# Side-chain substitutions in a minibinder against a small secreted fungal protein

Target, a small secreted protein from leotiomyceta: MKISQVLLAAFLSSAASAAPAAASKSMMAEDTQWTITQMVRNCNSEDTQCTWNFGIDANGSNTGCTLVVNGNPASQGNGGPVTCGNYTVTSGWSGQFGAGNGFTTLSVVDQNTRQIIWPAYTDNQLASGQPVSPDQSYTPSNLP

Starting minibinder, 64 residues: MKKEYTKEDEKKLEEPVEKIFEKVKKVVGGGKKLSEEEEEKIKKEIMEVMFKAYEEAVEELDNQ

Structure prediction before any mutation:
Amino acid sequence: MKISQVLLAAFLSSAASAAPAAASKSMMAEDTQWTITQMVRNCNSEDTQCTWNFGIDANGSNTGCTLVVNGNPASQGNGGPVTCGNYTVTSGWSGQFGAGNGFTTLSVVDQNTRQIIWPAYTDNQLASGQPVSPDQSYTPSNLP
Amino acid sequence: MKKEYTKEDEKKLEEPVEKIFEKVKKVVGGGKKLSEEEEEKIKKEIMEVMFKAYEEAVEELDNQ
Repeated sequence: MKISQVLLAAFLSSAASAAPAAASKSMMAEDTQWTITQMVRNCNSEDTQCTWNFGIDANGSNTGCTLVVNGNPASQGNGGPVTCGNYTVTSGWSGQFGAGNGFTTLSVVDQNTRQIIWPAYTDNQLASGQPVSPDQSYTPSNLP
Repeated sequence: MKKEYTKEDEKKLEEPVEKIFEKVKKVVGGGKKLSEEEEEKIKKEIMEVMFKAYEEAVEELDNQ
């Protein structure tokens, strides 16, 4: 009856698999992978601005990215679009699963190929203000 | 939204949705068992968030 009480959100990332081996590109998830490195979010004490910092290790380069999210509260806000090198990045926060179970999904789009990954992080993963470890890797998709 | 997603779109999103769902299930589920209907609703809501983020990024890219 109260489905929302049991439908609280959390994430599992395929990055729980082993870190990609640099030498093997044509086998498992290593065929073409983008890695989000050192994802960290820091919010000011009033929670009116959160700054996301991370690297996009993809296509032979690591591209630094800073995404500033303003809001009240900013930790529950949406961000972007911003341009980081060749990528367009957005973020969206969801509280659909109730207090304490918020999560953010980002989109990272290669501006040239229109390939995309959807990195995702729970509020709990981000709460310490320390980089999320291990780094998360994703196989990019073409548009749905 | 400007575009509704289709069954083909849902299939393309299955892998990333499943990855997010497993994180959601682990934190939310605790000792509670979710019905198939409840799991499907969560996955659908996750997919809508993902598709919206994608559309917003592409629209901004196309408007540059």

The site comprises target strands and neighboring loops, which present the aromatic residues F97 and W118. In the starting design, binder residues L13, P16, M50 and Y54 surround target W118, while V24, I42 and I46 meet target F97. Binder helices 2 and 3 supply most of the interface. Target residues at the site are all numbered above 80, beyond the length of the binder.

All structures and binding outcomes are computed predictions, and none has been measured. Each candidate is made from, and compared with, the current lead, initially the starting design.

## 1. E38A

The E38A variant is predicted to bind the target less well than the starting design and is dropped. E38, in helix 3, has no stable target contact, and the variant cannot be placed reliably on the target. The contacts therefore do not explain the loss.

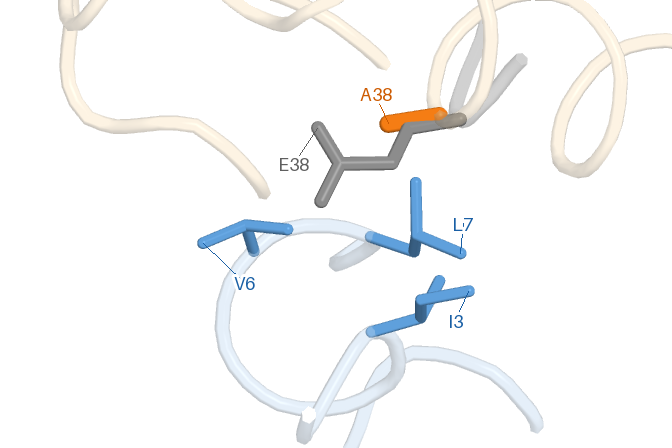
E38A is overlaid on the earlier design's pose, with the old side chain in gray, the new one in orange and target residues I3, V6 and L7 in blue. In every panel, a dashed line is a polar contact in that particular model; the discussion ignores those that don't recur across predictions.

## 2. A53G

A53G likely leaves predicted binding neither tighter nor looser, and the current lead stays. The helix 3 alanine makes a backbone hydrogen bond to target T90, whereas glycine only grazes T90 and S107. The binder shifts, gaining contacts with target Q96, F97 and Q125 while losing I20 against A120 and Y54 against W118. These changes may offset one another.

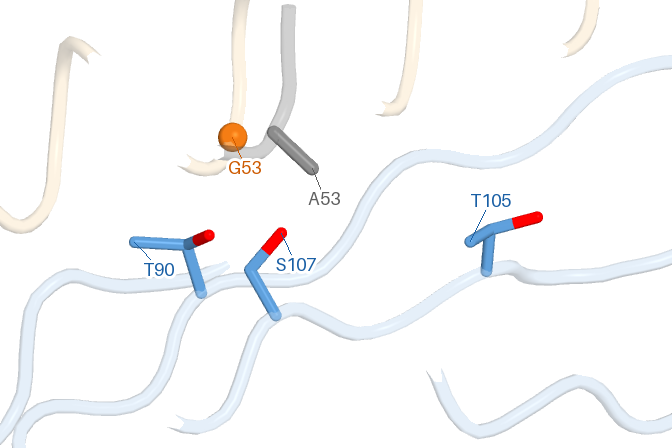
A53G is shown with target T90, T105 and S107.

## 3. E10F

With E10F, predicted binding improves, and this candidate becomes the current lead. Neither glutamate nor phenylalanine at this helix 1 position contacts the target consistently. Elsewhere, binder E45 gains a hydrogen bond and packing with target S94, I46 meets F103, and V24 leaves F97. The benefit may be indirect, arising from how helix 3 sits on the target.

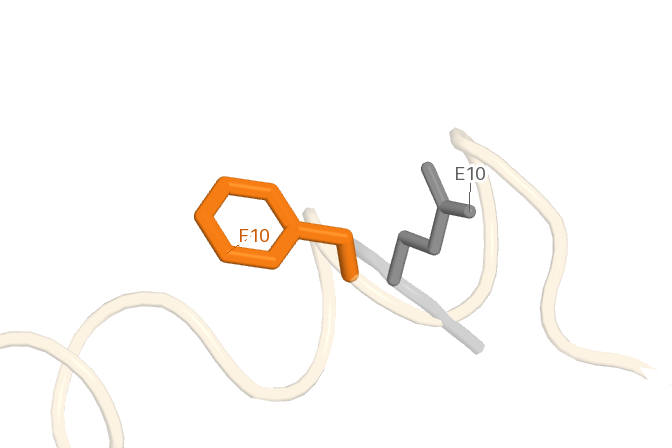
E10F is shown with no target residue close enough to draw.

## 4. E45S

E45S is predicted to be looser than the current lead and is not kept. In helix 3, E45 hydrogen-bonds to target S94 and lies against S94, Q96, F97 and F103. Serine hydrogen-bonds to Q96 and still touches F97, but no longer reaches S94 or F103. Binder I46 also loses F103. Glutamate's length appears to let it combine a polar contact with broad packing.

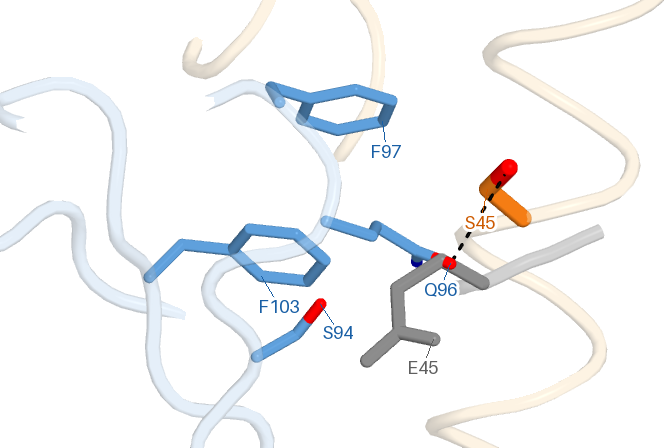
E45S is shown with target S94, Q96, F97 and F103.

## 5. A53Q

The A53Q variant is predicted to bind better and becomes the current lead, with E10F retained. Alanine's backbone hydrogen bonds to target T90 and S107 give way to a glutamine hydrogen bond to the T105 backbone and packing against S107 and W118. Binder K12 and V58 gain contacts with target N142 and P144, respectively, although V49 and E60 lose some packing. Since glycine changes little here, the gain plausibly comes from a longer polar side chain reaching across the strands.

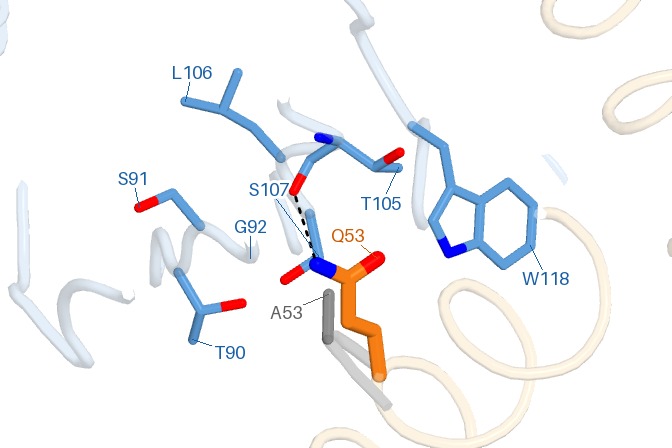
A53Q is shown with target T90, G92, T105, S107 and W118 among its neighbors.

## 6. P16F

P16F is expected to make a far looser binder and is discarded. P16, in helix 2, rests against target W118, and the phenylalanine variant has no dependable bound arrangement. The compact proline ring may fit the tryptophan where a larger ring cannot, and its constrained backbone may also help shape the start of the helix.

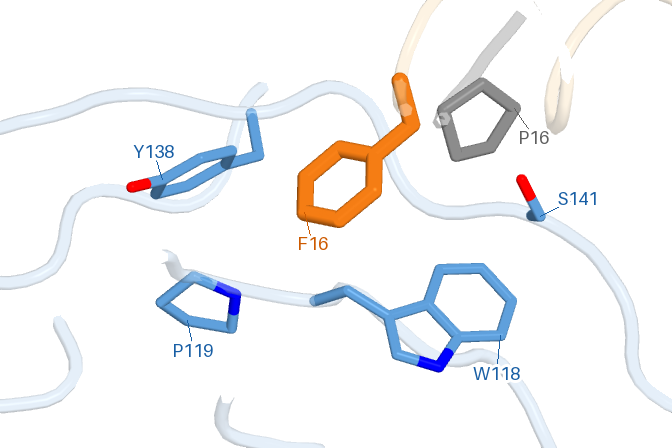
P16F is shown with target W118, P119, Y138 and S141.

## 7. I46H

With I46H, computed binding deteriorates sharply, so the current lead is unchanged. Histidine preserves this helix 3 position's contact with target F103 and adds a hydrogen bond to T105. Packing rearranges around it: some contacts form, but binder V27, E45 and V49 lose target N101, F97 and T105, respectively. A rigid, partly polar ring probably fits this space less well than isoleucine, despite the added bond.

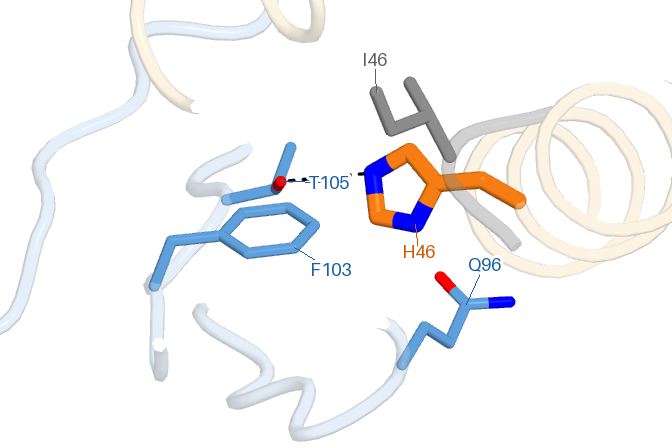
I46H is shown with target Q96, F103 and T105.

## 8. I42V

I42V is modelled as looser than the current lead and is set aside. Both side chains touch target F97 from helix 3, but the variant loses the contact between binder V49 and target T105. Valine is one carbon smaller and may fill the space beside F97 less completely.

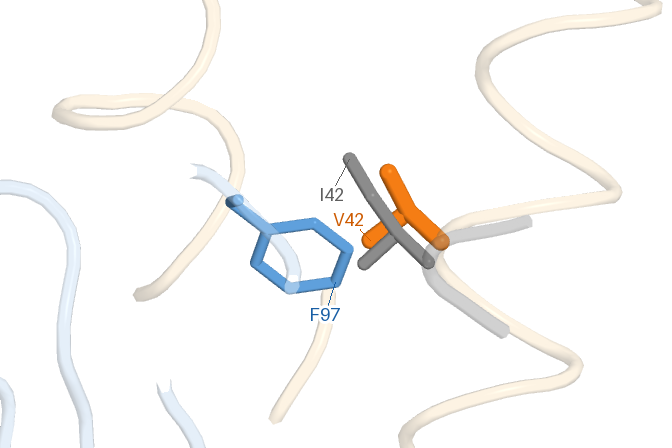
I42V is shown with target F97.

## 9. L61Y

The L61Y variant is predicted to bind far worse and is rejected. Near the end of helix 3, leucine nestles against target V109, Q111 and R114. Tyrosine keeps only Q111, adding a hydrogen bond to its backbone, and binder V58 loses target P144. The new bond apparently cannot replace the fit of an aliphatic side chain.

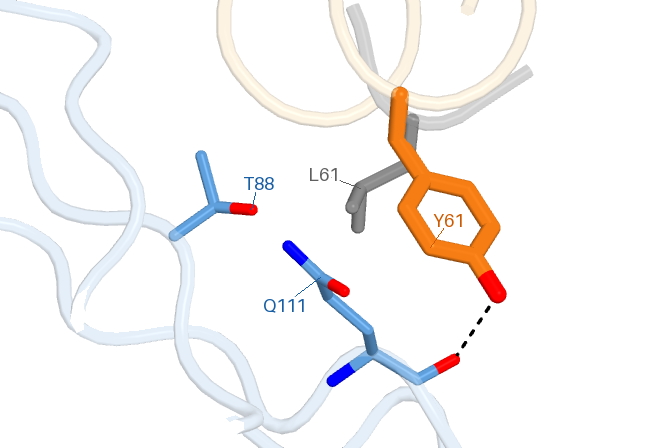
L61Y is shown with target T88 and Q111, with the old binder overlaid on the new pose.

## 10. M50Y

M50Y is expected to loosen binding greatly and is not carried forward. M50, in helix 3, lies against target W118 and shares a backbone hydrogen bond with it. Tyrosine also packs and hydrogen-bonds there and reaches T105, but helix 2 residues V24, V27 and V28 lose target F103, T122 and N101, respectively. The stiff ring may displace helix 2 where flexible methionine adapts.

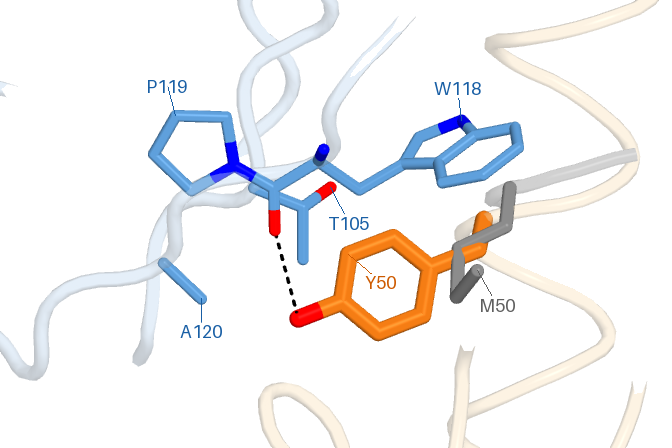
M50Y is shown with target T105, W118, P119 and A120.

## 11. D62Y

With D62Y, predicted binding holds steady, and the current lead keeps its aspartate. D62, at the end of helix 3, forms a salt bridge with target R114, while tyrosine finds no lasting partner. The salt bridge may contribute little at this edge, or new packing of binder E45 on target F103 and L61 on L143 may compensate.

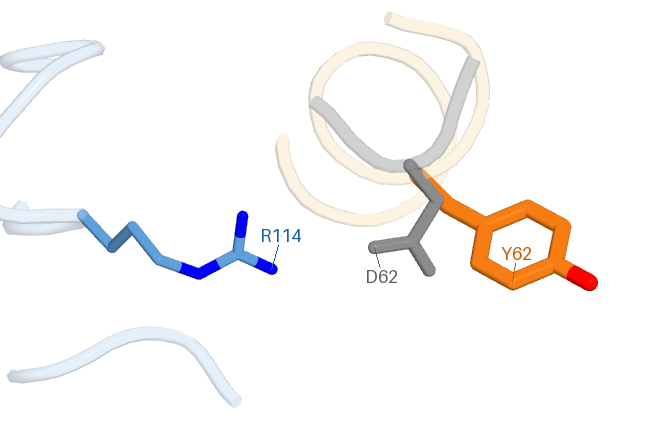
D62Y is shown with target R114.

## 12. V49L

V49L is predicted to be about level with the current lead and is not adopted. Valine in helix 3 contacts target T105, whereas leucine contacts G92 and the binder shifts. Binder F21 and K25 gain target F97 as E45 loses it, among other exchanges. The interface seems to accommodate the larger aliphatic group without benefiting.

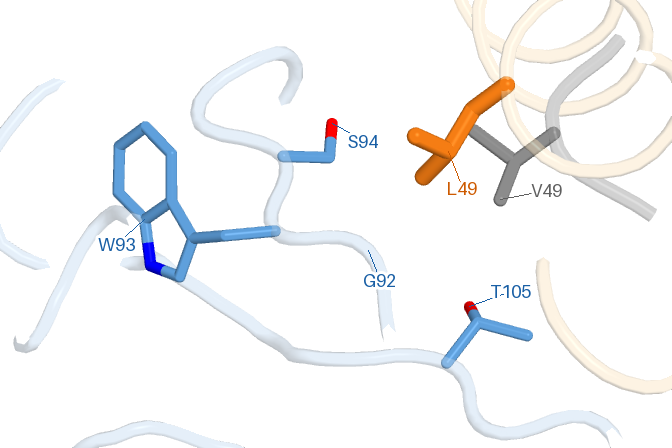
V49L is shown with target G92, W93, S94 and T105.

## 13. K41V

The K41V variant is predicted to bind about equally well, so the current lead stands. K41, in helix 3, has no persistent target contact, while valine reaches target F97. Binder K23 gains a hydrogen bond to target Y138, and K12 loses its bond to N142. Extra packing on F97 may add little because other binder residues already cover it.

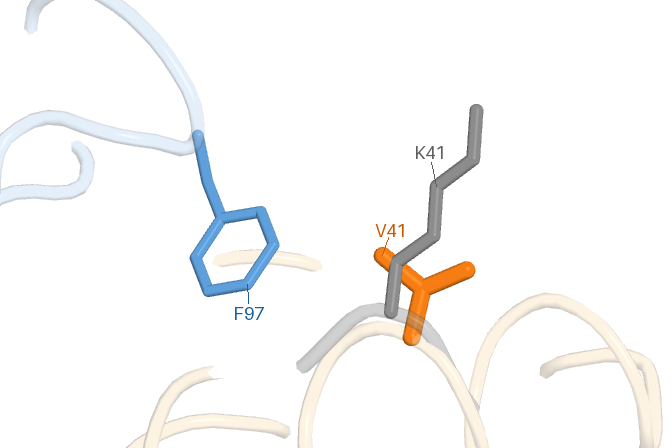
K41V is shown with target F97.

## 14. I20H

I20H is expected to make the binder much looser and is dropped. I20, in helix 2, sits against target A120, and the histidine variant yields no trustworthy placement. A polar ring is plausibly a poor match for this small nonpolar surface, although the variant's contacts cannot be assessed.

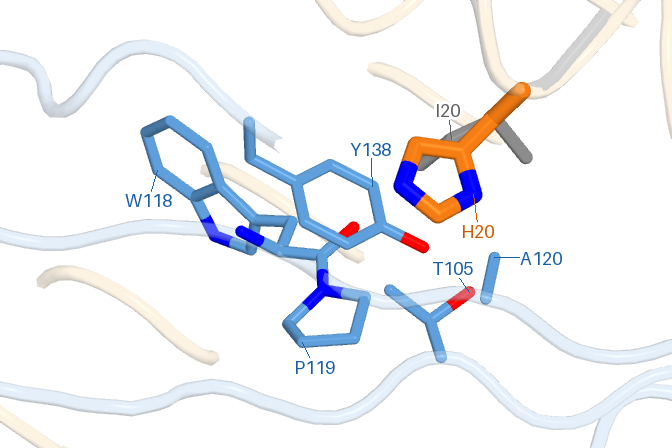
I20H is overlaid on the earlier design's pose with target T105, W118, P119, A120 and Y138.

## 15. I46F

With I46F, modelled binding deteriorates severely, and isoleucine is retained. Phenylalanine still touches target F103, but binder I20 and K23 both lose target A120 as helix 2 forms other contacts with W118, F97 and T122. Because histidine also fares badly here, ring shape or bulk is a likelier shared cause than polarity.

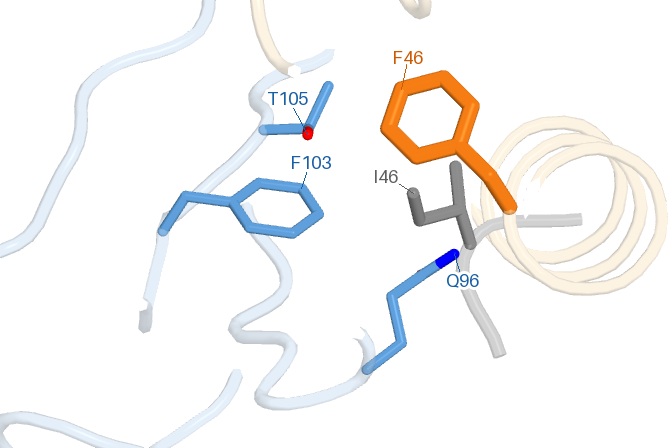
I46F is shown with target Q96, F103 and T105.

## 16. K23M

K23M is roughly indistinguishable from the current lead in predicted binding and is not kept. From helix 2, lysine hydrogen-bonds to target Q136 and the A120 backbone. Methionine instead lies along A120, Y121 and T122, while binder I46 and V49 lose F103 and T105, respectively. Nonpolar packing appears able to stand in for hydrogen bonding here.

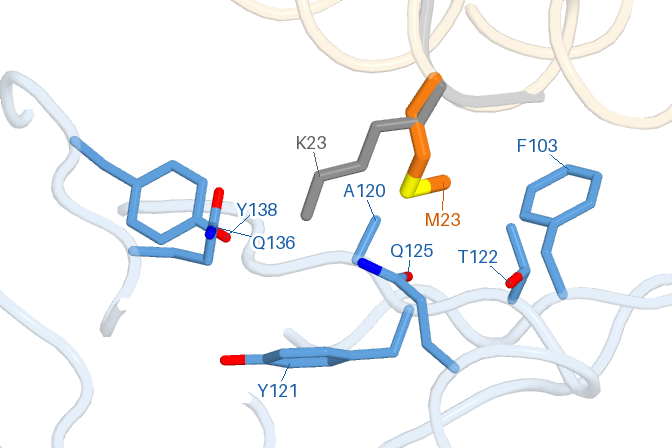
K23M is shown with nearby target residues including A120, Y121, T122 and Q136.

## 17. L13N

The L13N variant is predicted to bind better and becomes the current lead, keeping E10F and A53Q. At this loop position, asparagine preserves leucine's contact with target W118 and adds a hydrogen bond to S141. Binder F10 now also reaches W118, while K12 loses its bond to N142. A small amide probably suits this boundary between aromatic and polar surface.

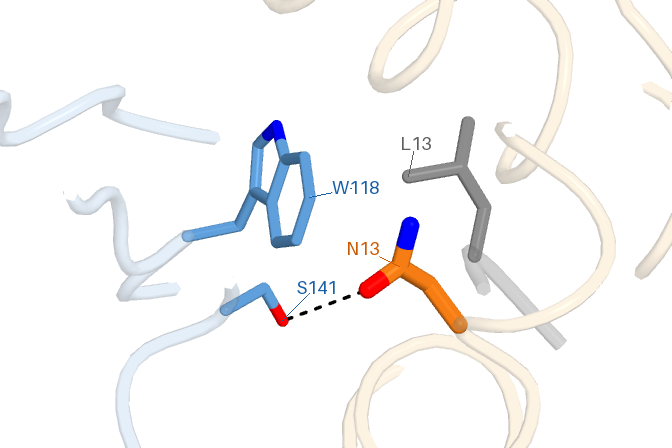
L13N is shown with target W118 and S141.

## 18. K12F

K12F is expected to make a looser binder and is rejected. Neither residue at this helix 1 position holds a steady target contact. Binder A57 loses its packing on target L143, but the contacts give no direct explanation for the outcome.

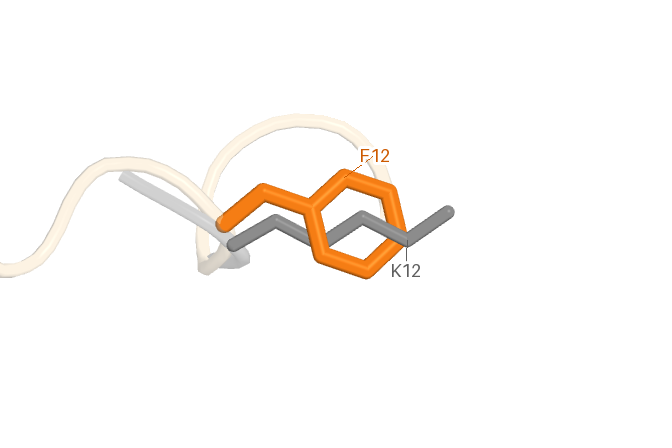
K12F is shown with no target residue close enough to draw.

## 19. V49E

With V49E, predicted binding falls far below that of the current lead, which is retained. Glutamate trades target T105 for G92. Although some contacts form elsewhere, binder N13 and K19 lose packing on target W118 and Y138, respectively, and E45 loses its hydrogen bond to S94. Leucine makes the same trade without penalty, suggesting that the cost lies in placing a charge against these uncharged strand residues.

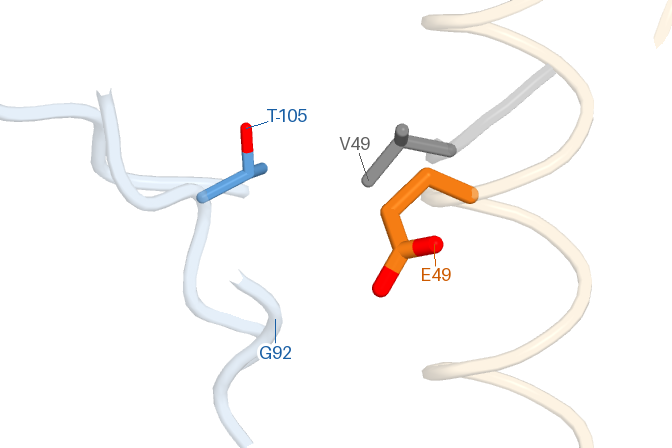
V49E is shown with target G92 and T105.

## Final design and target preferences

The best design overall is candidate 17, E10F/L13N/A53Q. It is predicted to bind far better than the starting design, and its interface is modelled with confidence.

Final sequence: MKKEYTKEDFKKNEEPVEKIFEKVKKVVGGGKKLSEEEEEKIKKEIMEVMFKQYEEAVEELDNQ

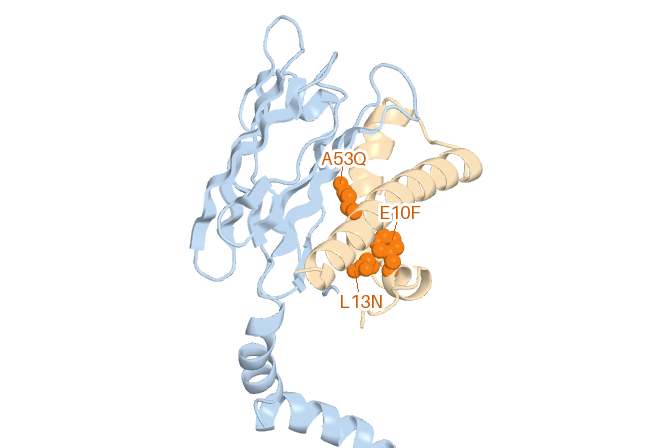
The final complex is shown with the target in pale blue, the binder in pale orange and the E10F/L13N/A53Q side chains as orange spheres.

The predictions favor a binder that fits closely around target W118 and the F97/F103 patch. Near W118, they favor compact proline at binder position 16, flexible methionine at 50, and amides at 13 and 53 that pack on the ring while hydrogen-bonding to target S141 and the T105 backbone. Phenylalanine is favored at 10, although its benefit appears before it contacts W118. Binder Y54 also lines this region but is untested.

Elsewhere, the predictions favor aliphatic side chains: isoleucine at binder positions 20, 42 and 46 against target A120, F97 and F103, valine or leucine at 49, and leucine at 61. At 45, glutamate's reach is preferred to serine. Positions 23, 41 and 62 tolerate the substitutions tried, without gain.

The changes to avoid, on these predictions, are aromatic rings at 16, 20, 46, 50 or 61, a negative charge at 49, and shorter side chains at 42 or 45. An added hydrogen bond does not appear to rescue disturbed packing, and E38A and K12F indicate that even positions without steady target contacts are not always free to change.